The target is GrlR, a negative regulator of type III secretion.

Target sequence: MRNGLYSIHIRMLDGVRGRSNGIIILRDGRLLGGDPYFWTVGDYTIGDGHWKGELLTRQHTPYAETPARPVFAGRDVTTGFTGTFADDRSEVFGTSLVGSRSVSFRATLRRLSDIN

Starting antibody Fv, numbered sequentially along each chain: VH: QVQLVQSGAEVKKPGSSVKVSCKASGYTFLLYAIHWVRQAPGQGLEWMGIIAPGYSITYYNQRFKGRVTITADESTSTAYMELSSLRSEDTAVYYCAREEPLSHDFRYWGQGTLVTVSS VL: DIVMTQTPLSLSVTPGQPASISCRSSQSLEDEYEPGTLHWYLQKPGQSPQLLIYKDSNRASGVPDRFSGSGSGTDFTLKISRVEAEDVGVYYCMQDFQELYTFGQGTKLEIK

The predicted pose of the binder on its target:
């Protein structure tokens, strides 16, 4: 998994339609990113063709209307993930914890640009 | 060389359960998703469910709601599929298959396990 | 749920002649962010399925170049430019769109 700017496209495995789309930066074991309502930070480690990490996600912008996923509104979200990668692409599976609840997800990452 | 070797054929009575094993070799087991697919006699292929890489996330075809449980044992490199409350319609060959990351195709398949449910 | 419909269900072909198998989905498999993925498998008599084509048009390793896949959206085609005796079996399309994995009902190919 190379340092870079990535798009991320997240689909929750909770039966709710739609996905979350965002931007992340990977640099030397640090993950930074966000979407229109949430920011995320975390750490990751890399093995042979695989990687794993942990994230903290928080809301930065209040919803103007009823949110697509109200369970995340105004709450700390902690996430563990594992994934595989080849070239400029990755697929990850993970679980997000919100209070006493959990939601599993699947996501695809695509490298958009170098950094520096 | 990648191999998926399944347990042998089984004969079951209606209402019982069956647990089919799929032993993997030739690769790092829990870095790849394992799927279960069945094929009734003279019929097509039917996807049953997945156990994802990283080992604790499963997702099932809702047709089987509550009757299918997929597990894995990293220490033995073995995936399992358990189907409960068996009916005669569950008579089929059950396959395990490994999903290739990113492309999602099933490149490697087990040899299949015939499960016969007879009253 | 996505339904995959194959046509024809049975095909009898003279050796050396072309064959074409169609697979149609009940909804588009295209996504701006996740590429639509349709795969083709051959199940020879008494064997497990084997991969022929992945991600619409890519041949799996060891698959002869007489096999080709094409299509997008809802309509996909597997073509065999010159059918040979070892091509006998049942051909299945499979889609993996949106965490759903669905097979077509199969197309049996026979030599006449």
């Amino acid at each position: 998994m190379r340092n870079g700017l990535y798009s991320i496209h997240i689909r929750m495995l909770d039966g709710v339609r739609g996905r979350s789309n965002g931007i992340i930066i990977l640099r030397d074991g640090r993950l930074l990113g966000g979407d229109p309502y949430f920011w995320t930070v975390g750490d990751y480690t890399i093995g042979d063709g695989h990687w794993k990490g942990e994230l903290l996600t928080r809301q930065h912008t209040p919803y103007a209307e009823t949110p697509a996923r109200p369970v995340f509104a105004g709450r700390d979200v902690t996430t563990g993930f594992t994934g595989t990668f080849a070239d400029d692409r990755s697929e990850v599976f993970g679980t997000s914890l919100v209070g006493s609840r959990s939601v599993s997800f699947r996501a695809t990452l695509r490298r958009l640009s170098d950094i520096n | 060389q990648v191999q998926l070797v399944q347990s042998g054929a089984e004969v079951k009575k209606p209402g019982s359960s069956v647990k089919v094993s799929c032993k993997a070799s030739g690769y790092t087991f829990l870095l790849y998703a394992i799927h279960w697919v069945r094929q009734a006699p003279g019929q097509g292929l039917e996807w049953m469910g997945i156990i994802a890489p990283g080992y604790s996330i499963t997702y099932y075809n809702q047709r089987f709601k509550g009757r299918v449980t997929i597990t894995a044992d990293e220490s033995t490199s073995t995936a399992y599929m358990e189907l409960s409350s068996l009916r005669s319609e569950d008579t089929a060959v059950y396959y395990c298959a490994r999903e290739e990351p990113l492309s999602h195709d099933f490149r490697y398949w087990g040899q299949g396990t015939l499960v016969t449910v007879s009253s | 749920d996505i339904v995959m419909t194959q046509t024809p269900l049975s095909l009898s072909v003279t050796p050396g002649q072309p064959a074409s198998i169609s697979c149609r989905s009940s909804q588009s498999l295209e996504d701006e962010y996740e590429p639509g993925t349709l795969h083709w498998y051959l199940q020879k008599p008494g064997q497990s399925p084997q991969l022929l084509i992945y991600k619409d048009s890519n041949r799996a390793s060891g698959v002869p170049d007489r096999f080709s896949g094409s299509g997008s959206g809802t309509d996909f085609t597997l073509k065999i430019s010159r059918v040979e005796a070892e091509d006998v079996g049942v051909y299945y399309c499979m889609q993996d769109f949106q965490e759903l994995y669905t097979f077509g009902q199969g197309t049996k190919l026979e030599i006449k």

All structures and outcomes here come from computational predictions rather than measurements.

What happens with leucine in place of heavy-chain Ile57, alanine in place of heavy-chain Glu99 and aspartate in place of light-chain Lys55? On the target, the isoleucine rests against Phe93 and Gly94, the glutamate forms a salt bridge with Arg106 near the like-charged Glu91, and the lysine lies close to Arg89. Predicted affinity is far lower, so the starting antibody remains the working design. The variant cannot be placed reliably on GrlR. Losing the salt bridge may outweigh any relief of charge repulsion, but no single mutation can be blamed.

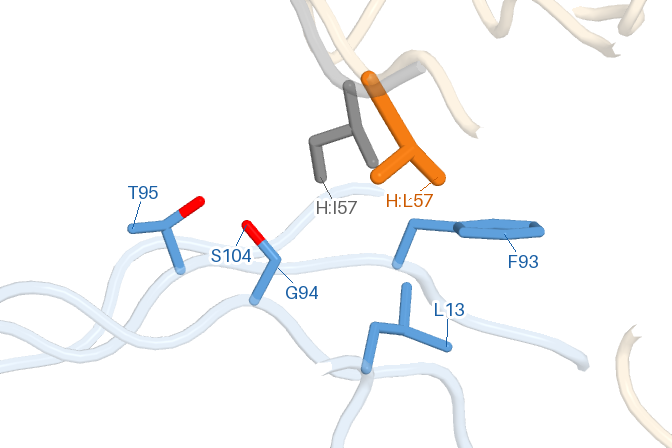
Leucine (orange) in place of heavy-chain Ile57 (gray), overlaid on the earlier pose near target Phe93 and Gly94 (blue). Dashes in these pictures mark polar contacts in a single prediction; the description keeps to bonds found in a majority of the models.

How does histidine fare in place of light-chain Glu34, which lies against target Thr108? It is predicted to weaken binding sharply. No dependable pose emerges, and that original contact alone does not explain so large a loss.

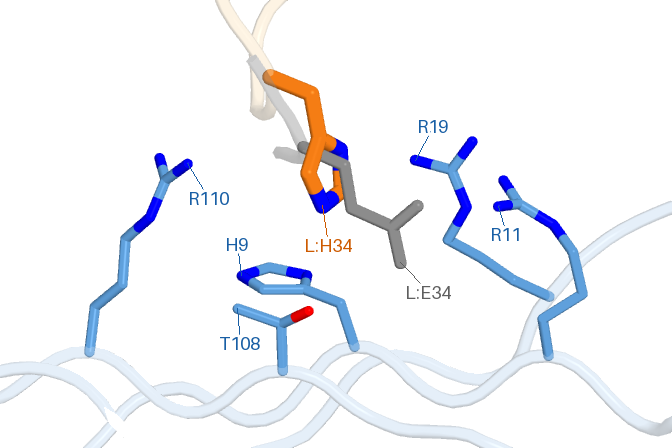
Histidine in place of light-chain Glu34, overlaid on the earlier pose near target His9, Thr108 and Arg110.

What about histidine in place of heavy-chain Leu31, asparagine in place of heavy-chain Leu102 and glutamine in place of light-chain Asp31? Leu31 touches target His50, Leu102 meets target Arg89 and Glu91, and Asp31 forms salt bridges with target Arg11 and Arg19. This variant is predicted to bind much more weakly. Its placement is uncertain, though giving up hydrophobic packing and charge pairing together is a plausible cause.

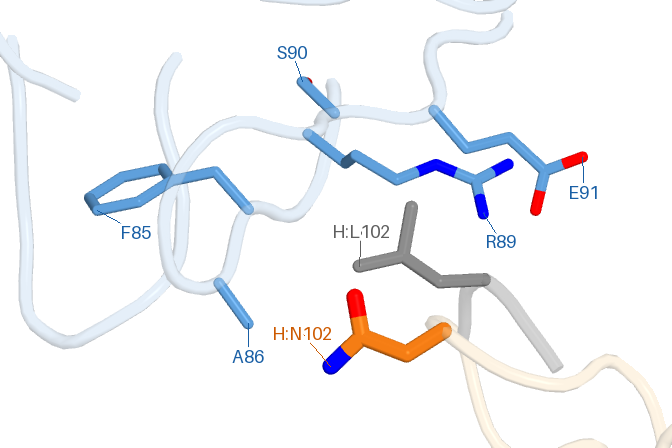
Asparagine in place of heavy-chain Leu102, overlaid on the earlier pose near target Arg89 and Glu91.

What does tyrosine do in place of heavy-chain Ile57, the neighbor of target Phe93 and Gly94? Predicted affinity is again much lower. There is no trustworthy structure to inspect, but the large ring may fit poorly where a compact, branched side chain sits.

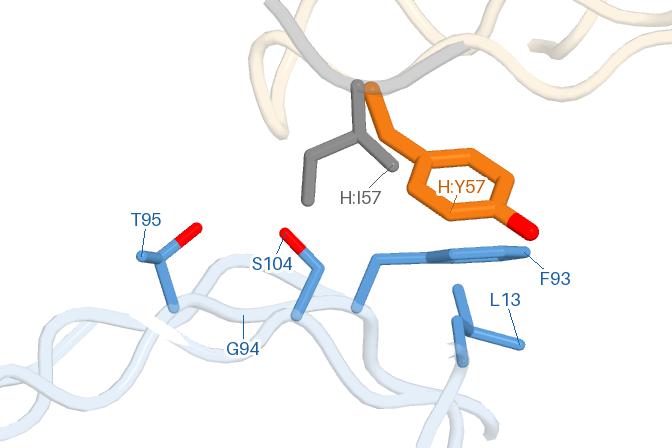
Tyrosine in place of heavy-chain Ile57, overlaid on the earlier pose near target Phe93 and Gly94.

What follows from asparagine in place of heavy-chain Pro101, which only grazes target Thr84? The mutation is predicted to impair binding severely and leaves the pose unresolved. Proline restricts the backbone, so its value may lie in shaping the CDR-H3 loop.

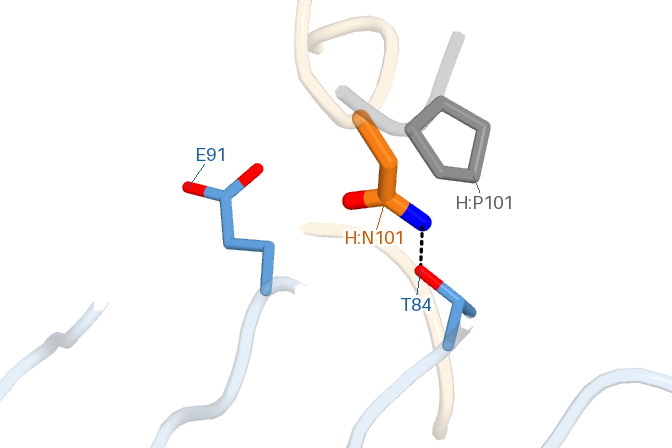
Asparagine in place of heavy-chain Pro101, with target Thr84 and Glu91.

Next door, how does phenylalanine do in place of heavy-chain Leu102, which leans on target Arg89 and Glu91? Predicted affinity is higher, and this becomes the working design. The phenylalanine keeps those contacts, adds target Phe85, Ala86 and Ser90, and makes a backbone hydrogen bond to Glu91. Heavy-chain Tyr55 also gains contact with target Gly80. A broad ring probably covers this stretch of the target better than leucine can.

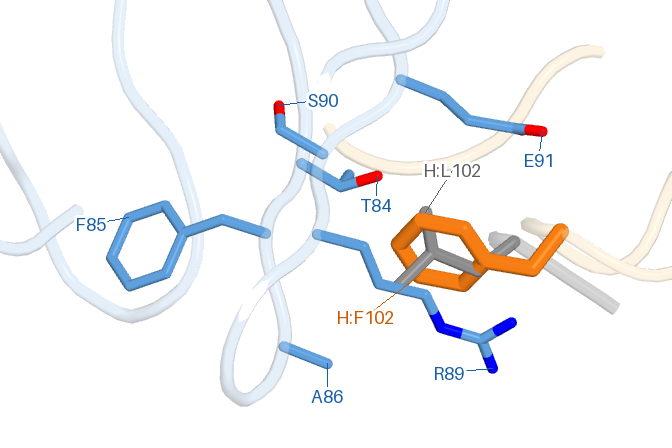
Phenylalanine in place of heavy-chain Leu102, with target Phe85, Ala86, Arg89, Ser90 and Glu91.

And aspartate in place of heavy-chain Phe102, which spans that patch from target Phe85 to Glu91? The variant is predicted to bind far more weakly, so phenylalanine stays. No reliable pose is found. Aspartate likely sacrifices the ring's packing while bringing a negative charge close to Glu91.

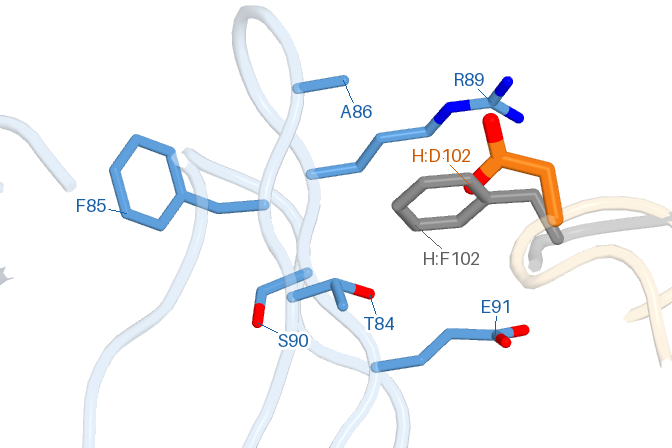
Aspartate in place of heavy-chain Phe102, overlaid on the earlier pose near target Arg89, Ser90 and Glu91.

In CDR-H2, what comes of arginine in place of heavy-chain Tyr55? The tyrosine lies along target Gly80, Phe81 and Thr82 and hydrogen-bonds to the Phe81 backbone. This mutation is predicted to strengthen binding and is carried forward. Arginine still rests on Gly80 and Phe81 but bonds to the Gly80 backbone, while light-chain Gln98 gains a hydrogen bond to target Arg17. A long, flexible hydrogen-bond donor may reach this strand's backbone more comfortably.

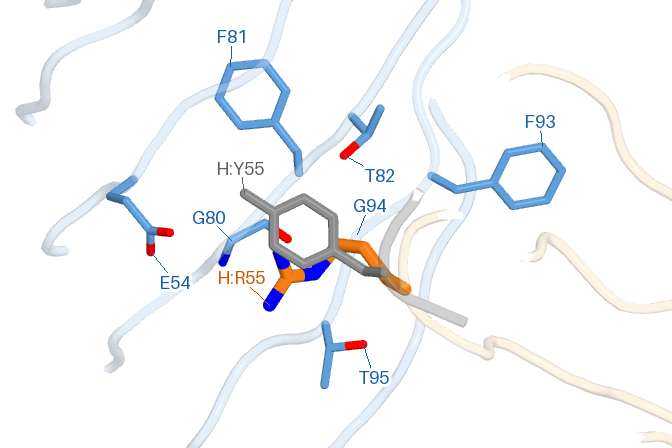
Arginine in place of heavy-chain Tyr55, with target Gly80, Phe81 and Thr82.

What is the effect of valine in place of heavy-chain Ile50, which touches target Phe93? Predicted affinity is lower, and isoleucine is retained. Valine makes no lasting contact with GrlR, suggesting that a side chain one carbon smaller falls short of the ring.

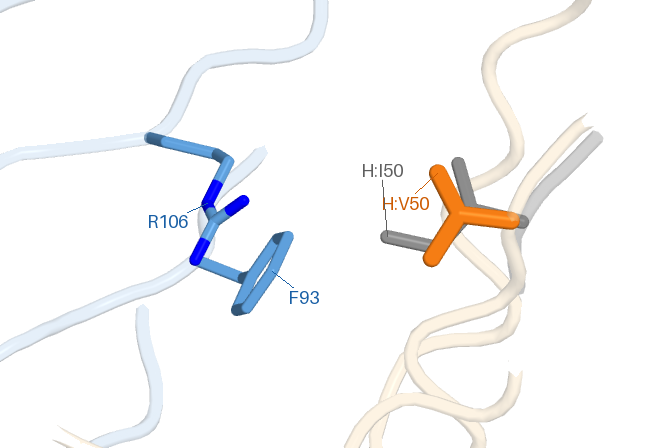
Valine in place of heavy-chain Ile50, with target Phe93 and Arg106.

How about alanine in place of heavy-chain Gly54, which has no consistent contact with the target? The variant is predicted to bind more tightly and becomes the working design. Alanine settles against target Thr82, although light-chain Glu34 loses a hydrogen bond to target Thr108. The added methyl group probably fills a small gap.

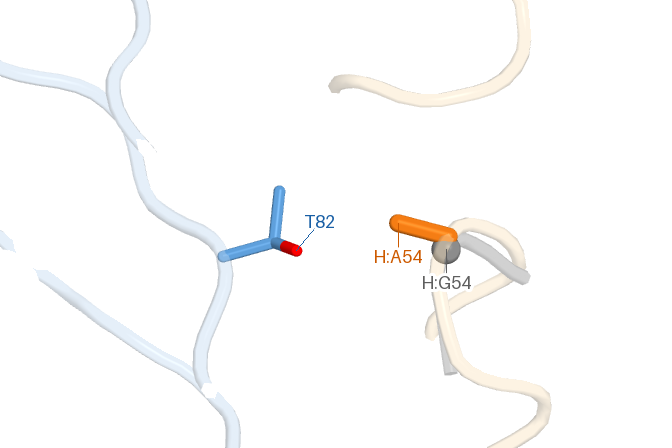
Alanine in place of heavy-chain Gly54, with target Thr82.

What happens with asparagine in place of heavy-chain Leu31, serine in place of light-chain Asp96 and tyrosine in place of light-chain Phe97? Leu31 touches target His50, while neither light-chain residue engages GrlR steadily. Together they are predicted to improve binding, and all three join the working design.

Asn31 now rests on target Thr84. Ser96 and Tyr97 make backbone hydrogen bonds to target Arg11, and Tyr97 also bonds to and lies against target Arg19. Heavy-chain Tyr59 gains contacts with target Asp14 and Gly15, heavy-chain Phe102 trades target Phe85 and Ala86 for Thr108, and light-chain Tyr33 loses touch with Arg19. Better seating of CDR-L3 against the arginines may explain the gain, but the credit belongs to the set.

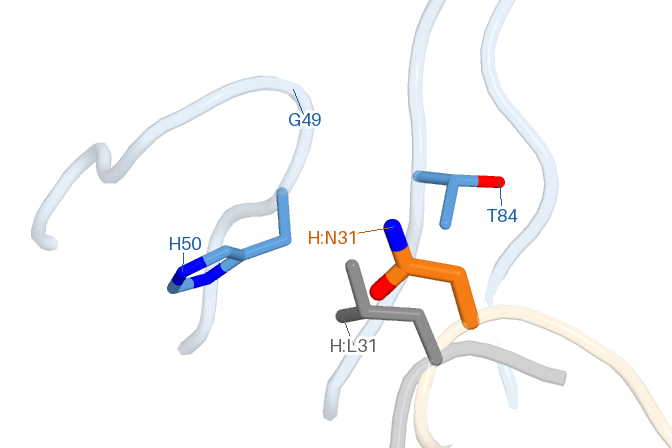
Asparagine in place of heavy-chain Leu31, with target Gly49, His50 and Thr84.

What does tyrosine do in place of heavy-chain Phe102? The phenylalanine now covers target Arg89, Ser90, Glu91 and Thr108, with a backbone hydrogen bond to Glu91. Predicted affinity is about the same, and the working design keeps phenylalanine. Tyrosine covers the same residues but hydrogen-bonds to the backbone of Arg89 and Ser90 instead. The shared aromatic ring seems to be what counts.

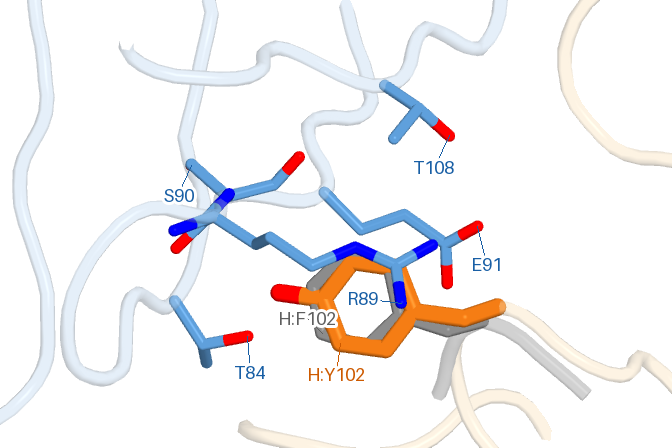
Tyrosine in place of heavy-chain Phe102, with target Arg89, Ser90, Glu91 and Thr108.

How does tyrosine fare in place of light-chain Glu34, which by now forms salt bridges with target Arg89 and Arg110 besides touching Thr108? Predicted binding is essentially unchanged, so glutamate stays. Tyrosine lies against target His9 and Thr108 and hydrogen-bonds to both, perhaps offsetting the lost salt bridges. Negative charge therefore looks optional here, and the histidine result, obtained in a different background, remains unexplained.

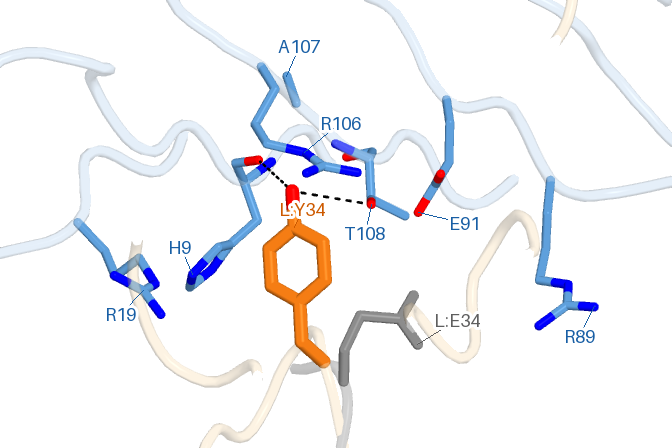
Tyrosine in place of light-chain Glu34, with target His9, Arg89 and Thr108.

What about serine in place of light-chain Tyr97, which rests on target Arg19 and makes backbone hydrogen bonds to it and Arg11? Predicted affinity holds roughly level, and tyrosine remains. Serine loses the packing but keeps both bonds, suggesting that the backbone matters more than the ring. Elsewhere, light-chain Glu34 regains its hydrogen bond to target Thr108, and heavy-chain Glu99 is no longer close to target Glu91.

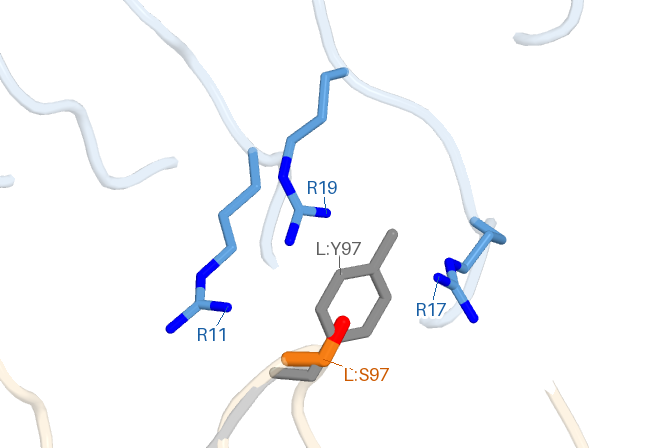
Serine in place of light-chain Tyr97, with target Arg11, Arg17 and Arg19.

What results from glutamine in place of heavy-chain His104, valine in place of light-chain Tyr97 and leucine in place of light-chain Gln98? His104 touches and hydrogen-bonds to target Glu91 and Arg106, Tyr97 holds target Arg11 and Arg19, and Gln98 also bonds to Arg19. The combination is predicted to weaken binding greatly and is dropped.

Gln104 merely rests on Arg106, Val97 keeps only the backbone bond to Arg11, and Leu98 just brushes target Arg11 and Arg17. Heavy-chain Tyr59, heavy-chain Phe102 and light-chain Tyr33 also lose packing against target Asp14, Thr108 and Asn21, respectively. The thinned hydrogen-bond network is a likely cause, though each mutation's share is unknown.

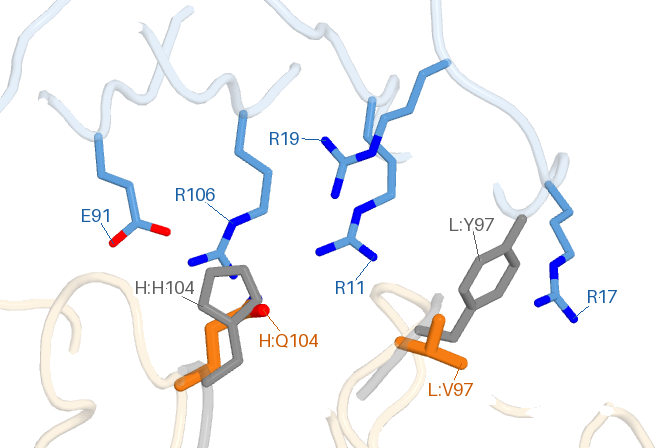
Glutamine in place of heavy-chain His104 and valine in place of light-chain Tyr97, with target Arg11, Arg19, Glu91 and Arg106.

The best design overall carries heavy-chain Asn31, Ala54, Arg55 and Phe102 with light-chain Ser96 and Tyr97. Its interface is modelled with confidence, and its predicted affinity is far higher than the starting antibody's.

Final sequence: VH: QVQLVQSGAEVKKPGSSVKVSCKASGYTFLNYAIHWVRQAPGQGLEWMGIIAPARSITYYNQRFKGRVTITADESTSTAYMELSSLRSEDTAVYYCAREEPFSHDFRYWGQGTLVTVSS VL: DIVMTQTPLSLSVTPGQPASISCRSSQSLEDEYEPGTLHWYLQKPGQSPQLLIYKDSNRASGVPDRFSGSGSGTDFTLKISRVEAEDVGVYYCMQSYQELYTFGQGTKLEIK

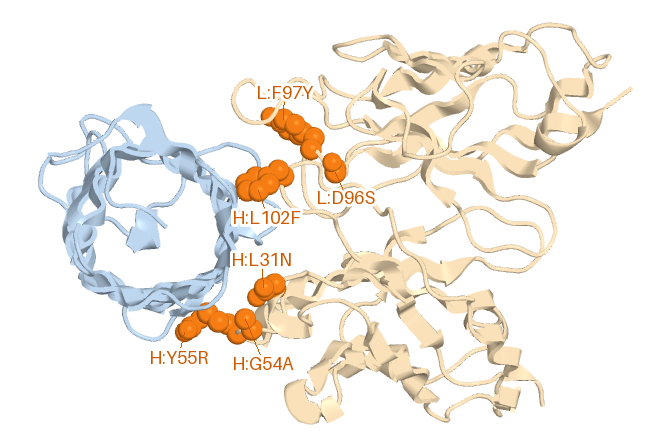
The final complex, with GrlR in pale blue, the antibody in pale orange and side chains that differ from the start as orange spheres.

Against GrlR, the predictions favor a heavy chain that fits closely over the target's strands. That means isoleucines at 50 and 57 against target Phe93, alanine at 54 against Thr82, arginine at 55 reaching the Gly80 backbone, and an aromatic ring at 102 over Arg89 to Glu91. They also favor polar partners for the target's charged residues: heavy-chain Glu99 and His104 at target Arg106, and light-chain Asp31, Gln98, Glu99 and the backbone of 96 and 97 around target Arg11 and Arg19. Support for these polar roles comes mainly from modelled contacts and combined mutations.

Light-chain 34 accepts glutamate or tyrosine, and light-chain 97 accepts tyrosine or serine. The predictions argue against histidine at light-chain 34 and against removing several polar contacts at once. In the heavy chain, they disfavor valine at 50, tyrosine at 57, asparagine in place of Pro101 and a small acidic residue at 102.